Fitting an antibody around an arginine loop

An arginine sits in a loop of mycothiol acetyltransferase from Thermaceae, just past a tryptophan flanked by glycines. Its side chain offers a binder both a positive charge to pair with and a long stem to lean on. Here an antibody Fv aimed at this site goes through edits chosen by a script. All structures and outcomes come from computation, and real binding may differ.

The target sequence: MQIVSGRARLTAEEVIDLYDASGWGRRSDYLPESIGKALANTQILIQARLNHRLIGLLRAFSDGVLTTHLSEILVHPAFRGQGVGTALMRALLSQHPITALYVDSFPENQRFFEKFGLRRRDLLRSMSASGYEWKEALSSIGGPLKAP

The starting design: VH: EVQLQESGPSLVKPSQTLSLTCSVTGDSVTSGRWSWIRKFPGNKLEYMGYINRFGKTGYHPSLKSRISITRDTSKNQHYLQLSSVTTEDTATYYCANHDFDYWGEGTLVTVSA VL: DIVLTQSPATLSVTPGDSVSLSCRASQSVSWYFHWYQQKSHESPRLLIKYAEFRESGIPSRFSGSGSGTDFTLSINSVETEDFGMYFCQQDYGDPLTFGGGTKLEIK

Here is the predicted structure of the unmutated complex.
């Protein structure tokens, strides 16, 4: 298994295949051009490869000082339980500036992240909107937004 | 250890809605993609559809107008509904997890008058 | 739909024989290809995932090979518990599809 930092040789089609294999969506749900643009705009990409196959991916955003937000970490189902996720996290933590680190985790992944010092923060609420919900919110805005 | 068990009626009349439950233990119905598969007389397998961890569904095109897959996270169950059934829907129905390494025992559903 | 064609439809063998089961896809499925066993009155059992990776608990006499359109399941020295139906399956394209099956039976 080889850990590769950056976008070298990473294609939208490989990422879509990994999303599909991981149960995030079917290949037909994704536009390769849109995924390619998302990858081009992602500052931190870490790949796990076995020979020519992408078997894991970590995507994250960091300002290098205050925060790093882990968007996702995925391991191909055929390679679960073989230390791939741990290797991806170790690469993130060793190759990038130390900051606060954030992830929105499914409950089944909580113990995995705890191994790296992340904790559930009960005082915080995760807030999100889908693209559709964001679009609807714009339709409702009639004046300038006030800062809190 | 993951275990799946199908339940529901074994006999359904034509034009009615077939409703089946998959009960899951040892894993959460929100932890992955959960699927329904059926086996017709003559050993033909057909993938019917899924519900994924985000609650999104995907269905076989030939069933899309008649199928619904839903879940109840509090009961750790997912459900199959197939409307307007005919005798051609007679099959053994299975539920399975994302990786297809765990399957239910299957339940035979006969559609006849 | 991606059609999976299994051959032969039936394979009659004596325990101890070595056999190969074939599955051909109508278009490339890369390595998103799996093999299942189903014995009478049982649920399908995953044998080989992603063309070549044996599922946990599957005996080493089972092996898979191939990529793209042509796939093979090999059973080295068939045992009496191996008789039953074998199905191939792809999850590359929508909808997911299965082959028509190969029946492995005692001669």
């Amino acid at each position: 298994m080889q850990i590769v930092s950056g976008r070298a040789r990473l294609t939208a089609e490989e990422v879509i295949d990994l999303y599909d294999a991981s149960g995030w969506g079917r290949r037909s749900d994704y536009l390769p051009e849109s995924i390619g643009k998302a990858l081009a705009n992602t500052q931190i990409l870490i790949q796990a490869r076995l020979n020519h196959r992408l078997i894991g991916l970590l995507r994250a955003f960091s300002d290098g000082v205050l925060t790093t937000h882990l968007s996702e970490i995925l391991v191909h189902p055929a390679f679960r339980g073989q230390g791939v996720g741990t290797a991806l996290m170790r690469a993130l933590l060793s190759q990038h500036p130390i900051t606060a680190l954030y992830v929105d985790s499914f409950p089944e992944n909580q113990r995995f992240f705890e191994k790296f010092g992340l904790r559930r923060r009960d005082l915080l609420r995760s807030m999100s909107a889908s693209g559709y919900e964001w679009k609807e919110a714009l339709s409702s805005i009639g004046g300038p937004l006030k800062a809190p | 250890e993951v275990q799946l068990q199908e339940s529901g009626p074994s006999l359904v009349k034509p034009s009615q809605t077939l409703s089946l439950t998959c009960s899951v233990t040892g894993d959460s119905v929100t932890s992955g993609r959960w699927s329904w598969i059926r086996k017709f007389p003559g050993n033909k397998l057909e993938y019917m559809g899924y519900i994924n961890r985000f609650g999104k569904t995907g269905y076989h095109p030939s069933l899309k107008s008649r199928i619904s897959i839903t879940r109840d996270t509090s009961k750790n169950q997912h459900y199959l509904q197939l409307s307007s059934v005919t005798t051609e829907d007679t099959a053994t129905y299975y539920c399975a997890n994302h990786d297809f390494d765990y399957w239910g025992e299957g339940t035979l559903v006969t559609v006849s008058a | 739909d991606i059609v999976l064609t299994q051959s032969p439809a039936t394979l009659s063998v004596t325990p101890g024989d070595s056999v190969s089961l074939s599955c051909r896809a109508s278009q490339s499925v890369s390595w998103y290809f799996h093999w299942y066993q189903q014995k009478s009155h049982e649920s399908p059992r995953l044998l080989i995932k992603y063309a070549e990776f044996r599922e946990s608990g599957i005996p080493s006499r089972f092996s898979g090979s191939g990529s793209g359109t042509d796939f093979t399941l090999s059973i080295n020295s068939v045992e009496t518990e191996d008789f039953g139906m074998y199905f191939c399956q792809q999850d590359y394209g929508d909808p997911l599809t299965f082959g028509g099956g190969t029946k492995l039976e005692i001669k």

Numbering runs sequentially along each chain, and binder residues are marked heavy or light. At the start, both chains meet the target's R26. The heavy chain also reaches target F106 and E108, while light-chain aromatics cover target H76, A78 and F79.

The first variant is heavy R53Y + light Y92D + light G93K. Heavy R53 lies against target F106 and forms a salt bridge with E108. Light Y92 rests on target R27 and, like light G93, makes backbone hydrogen bonds to the arginine loop. Predicted affinity is far lower than for the start, which remains the running best. No reliable pose emerges. Losing a charge pair and an aromatic contact could both hurt.

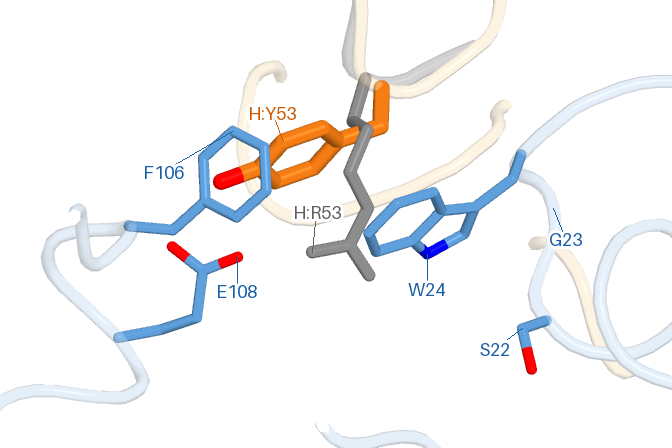
Heavy R53Y is overlaid on the earlier pose near target W24, F106 and E108, with the old side chain gray, the new one orange and the target blue. Throughout, dashed lines are the polar contacts of just the one model drawn; the text counts only contacts that most of the models share.

Next is heavy Y50F + heavy N52D + heavy G58M + light Y92W. Heavy Y50 leans on target R26, heavy N52 grazes G23 and W24, heavy G58 has no lasting contact, and light Y92 rests on R27. With these edits in place, the binder is expected to bind more tightly, and they are kept. Both new rings preserve the old contacts, while heavy R33 gains hydrogen bonds to the backbone of target D20 and G25 and settles against G23. The loop may be better seated, though no single edit can take the credit.

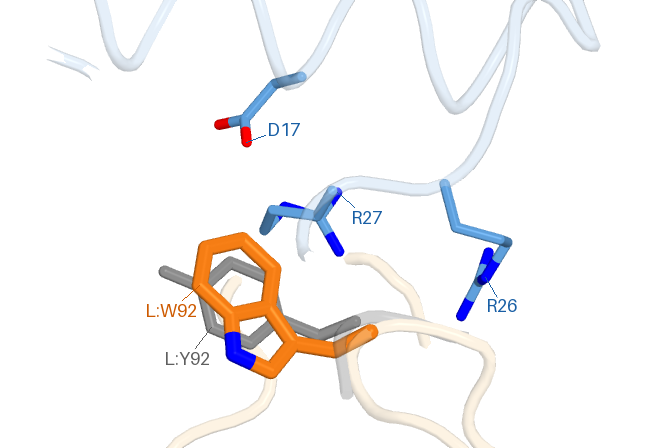
Light Y92W is shown with target D17, R26 and R27.

In heavy H98L + light Y32W + light Y50F, the outgoing heavy H98 hydrogen-bonds to the backbone of target A21 and touches S22. Light Y32 sits against target D17 and bonds to its backbone, and light Y50 covers H76 and A78. According to the prediction, this variant binds far worse than the running best, so it is dropped. It cannot be placed with confidence, perhaps because it removes polar anchors while adding bulk.

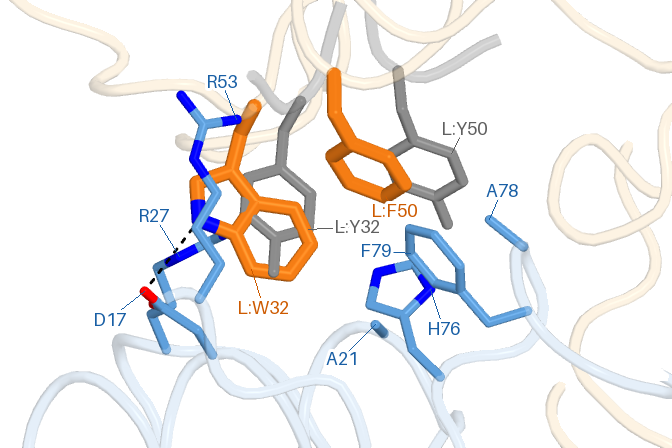
Light Y32W and Y50F are shown with target D17, A21, H76 and A78.

Heavy D99M + light Y32W + light Y50F repeats those light-chain edits and replaces the aspartate that pairs with target R80. Predicted affinity is far below the running best, again without a dependable pose. The shared edits are natural suspects, but neither has been tried alone.

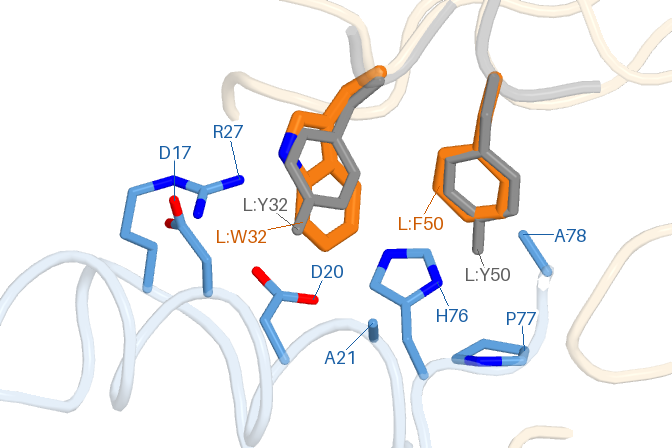
Light Y32W and Y50F appear beside target D17, D20, A21, H76 and A78.

Heavy F54L + heavy H98F + light G93A + light L96F changes the ring lying on target W24 and F106, the histidine at A21, and two light-chain residues that only brush the arginine loop. With this set, the binder is expected to bind far more loosely, and it is discarded. No clear pose results; lost aromatic packing and crowding are both plausible causes.

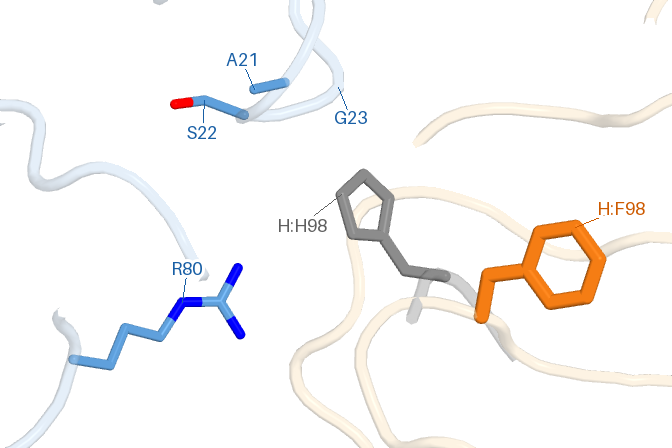
Heavy H98F is overlaid on the earlier pose beside target A21, S22 and R80.

Heavy F50Y + heavy H98F + heavy D99M + light W92Y restores the tyrosines at target R26 and R27 and replaces the polar partners of A21 and R80. The prediction has it binding far worse than the running best, which stays. Its placement is too uncertain for contacts to explain why.

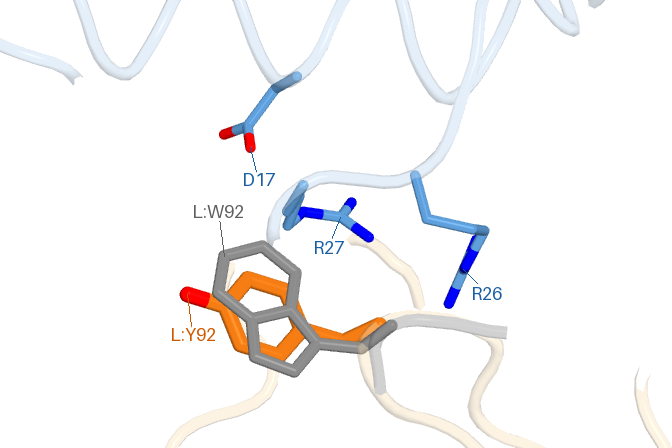
Light W92Y is shown beside target D17, R26 and R27.

Heavy R53V + heavy F54Y + light D91S + light D94S alters both ends of the site. The heavy pair contacts target W24, F106 and E108. Light D91 makes a backbone hydrogen bond to target R26, and light D94 pairs with R26's charge and bonds to S28. Computed affinity is far lower, so nothing carries forward. The pose is unresolved, and giving up salt bridges at both ends is a likely contributor.

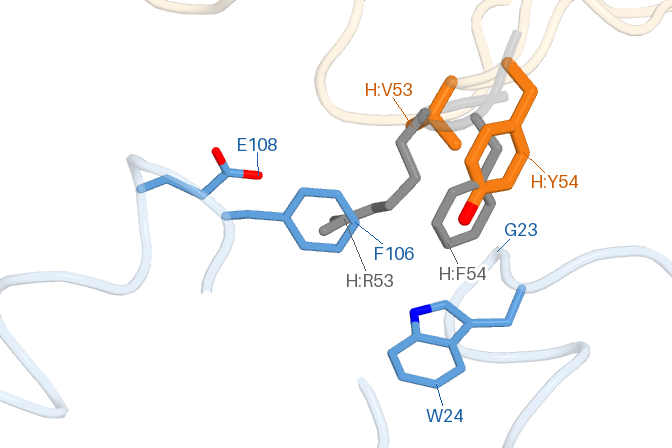
Heavy R53V and F54Y are shown with target W24, F106 and E108.

Heavy H98L + heavy D99M + light Y50F regroups earlier edits, replacing the hydrogen bond to target A21, the salt bridge to R80 and the tyrosine over H76 and A78. With them, the binder is expected to bind more tightly, making this the running best. Heavy L98 has no steady contact, but heavy M99 lies on target S22 and makes a backbone hydrogen bond to R80. Light F50 extends to target P77, and heavy T30 picks up E108. Nonpolar packing apparently can replace these polar contacts. The earlier losses with these edits may reflect the combinations used, two of which included light Y32W.

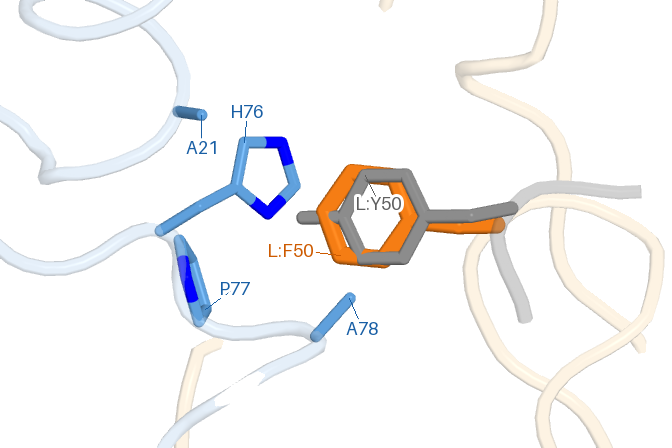
Light Y50F is shown with target A21, H76, P77 and A78.

Light D91S comes alone, at a residue that holds target R26 through a backbone hydrogen bond. According to the prediction, it binds worse than the running best and is set aside. Serine keeps that bond and heavy M99 reaches target P77, but heavy T30 loses E108. A shift in the overall pose may be responsible.

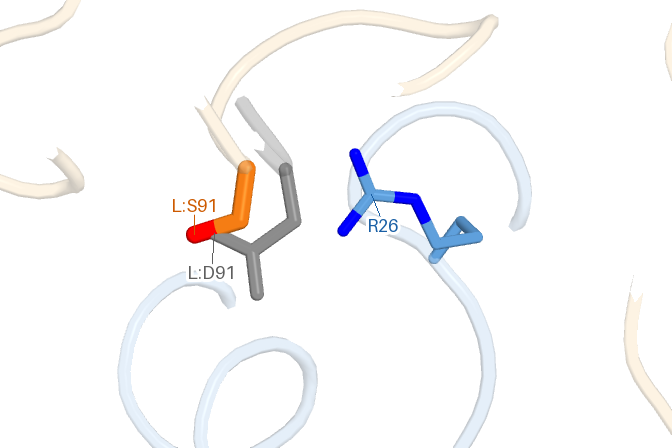
Light D91S is shown beside target R26.

Heavy S31G + light Y32W + light D91S follows. Heavy S31 makes a backbone hydrogen bond to target E108, light Y32 bonds to D17 and touches A21, and light D91 holds R26 as before. Predicted affinity is higher than the running best, and all three edits are kept. The backbone bonds at heavy 31 and light 91 survive. Light W32 gives up its hydrogen bond but spreads across target D17, D20 and A21, and light K49 bonds to the backbone of P77, although light G93 and D94 lose hydrogen bonds. Broader cover of the helix may pay here. Since both light-chain edits appeared in losing variants, their value seems to depend on their surroundings.

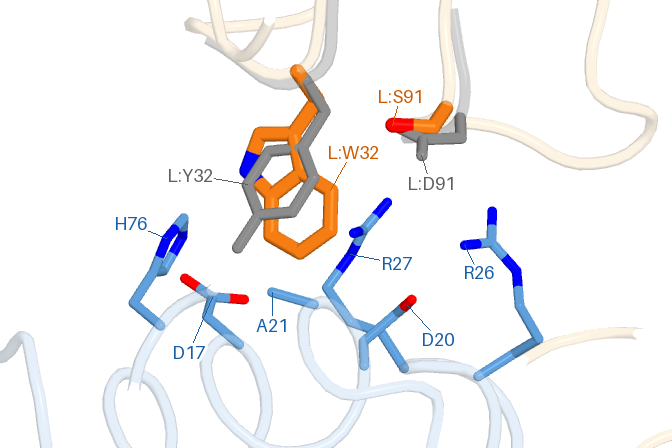
Light Y32W and D91S are shown with target D17, D20, A21 and R26.

Heavy F50Y + light S91D + light W92Y returns three residues that contact target R26 and R27 to their starting identities. With these reversions, the binder is expected to bind far more loosely, and they are rejected. The backbone bonds persist, but heavy Y50 only skims R26, heavy K56 stops packing on target D29, and light K49 loses P77. New packing on the arginines by light W32 and D94 apparently cannot compensate.

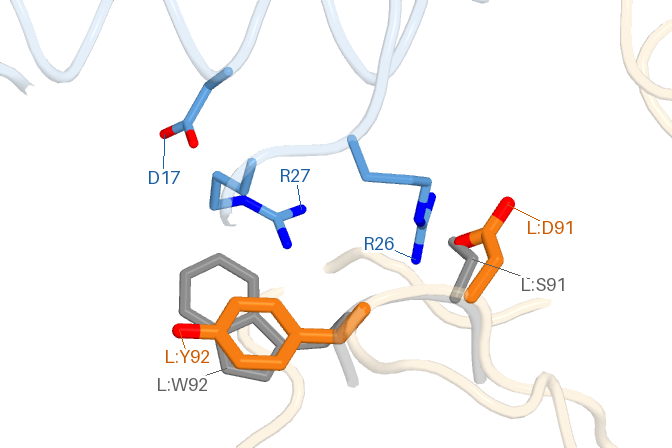
Light W92Y and S91D are shown with target D17, R26 and R27.

Heavy F100D replaces a ring that rests on target R80. The prediction has it binding worse than the running best, so phenylalanine stays. The aspartate does form a salt bridge with R80, but heavy T30 loses its hydrogen bonds to target E108. An exposed charge pair may be worth less than the packing it displaces.

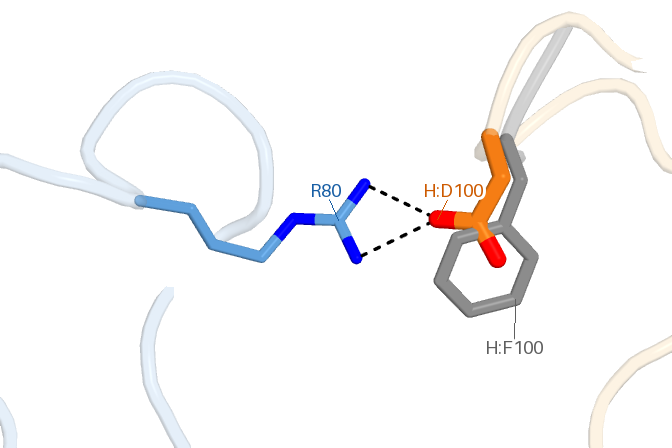
Heavy F100D is shown with target R80.

Light D94W replaces the aspartate paired with target R26. Computed affinity is far lower than the running best, and the edit is dropped. No trustworthy pose remains. Lost charge, added bulk or both could be the cause.

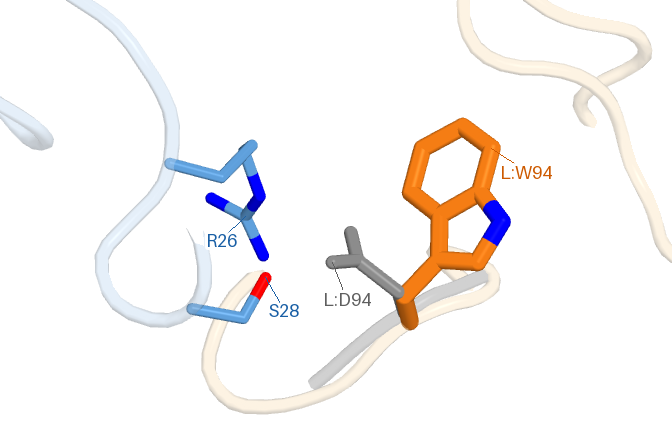
Light D94W is overlaid on the earlier pose beside target R26 and S28.

Light F33L changes a residue with no steady target contact. With it, the binder is expected to bind more tightly, and it is kept. Leucine makes no steady contact either, yet light W32 reaches target R27, light F50 reaches A21, and light G93 regains its backbone bond to R26. A smaller side chain may let neighbouring loops settle closer.

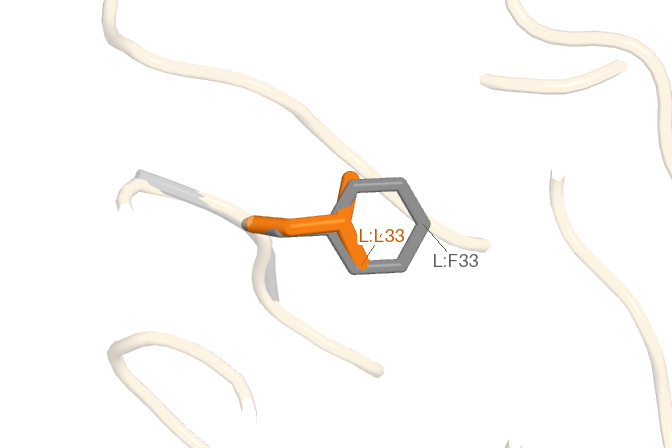
Light F33L is shown with no target residue close enough to draw.

That variant is the overall best, predicted to bind far better than the start and with a confidently modelled interface.

The final design: VH: EVQLQESGPSLVKPSQTLSLTCSVTGDSVTGGRWSWIRKFPGNKLEYMGFIDRFGKTMYHPSLKSRISITRDTSKNQHYLQLSSVTTEDTATYYCANLMFDYWGEGTLVTVSA VL: DIVLTQSPATLSVTPGDSVSLSCRASQSVSWWLHWYQQKSHESPRLLIKFAEFRESGIPSRFSGSGSGTDFTLSINSVETEDFGMYFCQQSWGDPLTFGGGTKLEIK

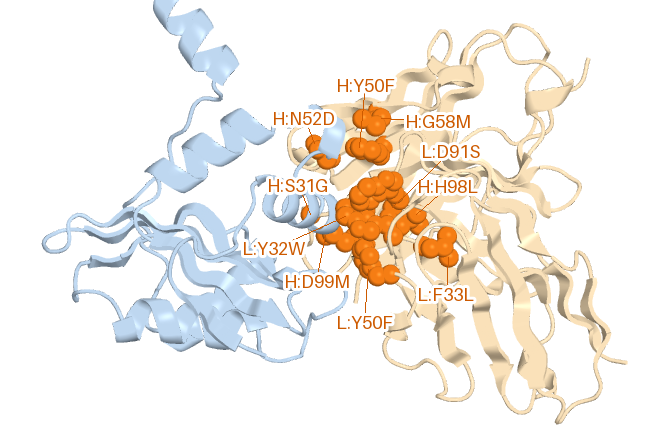
The final complex has the target in pale blue, the binder in pale orange and side chains that differ from the start as orange spheres.

The predictions favor surrounding the target's R26 and R27 with an acid at light 94, phenylalanine at heavy 50, tryptophan at light 92 and backbone hydrogen bonds from light 91 to 93. They favor broad aromatics at light 31, 32, 50 and 53, covering the target's D17 to A21 helix and H76 to F79 loop. The best design also keeps basic residues at heavy 33, 53 and 56 facing target D20, E108 and D29, with heavy F54 on F106 and heavy T30 on E108, though none of these is tested alone.

Near target S22 and R80, the predictions prefer nonpolar side chains at heavy 98 to 100, and away from the surface they prefer leucine at light 33. They argue against swapping the acid at light 94 for a bulky ring, restoring the tyrosines at heavy 50 and light 92 together, or trading the ring at heavy 100 for a salt bridge.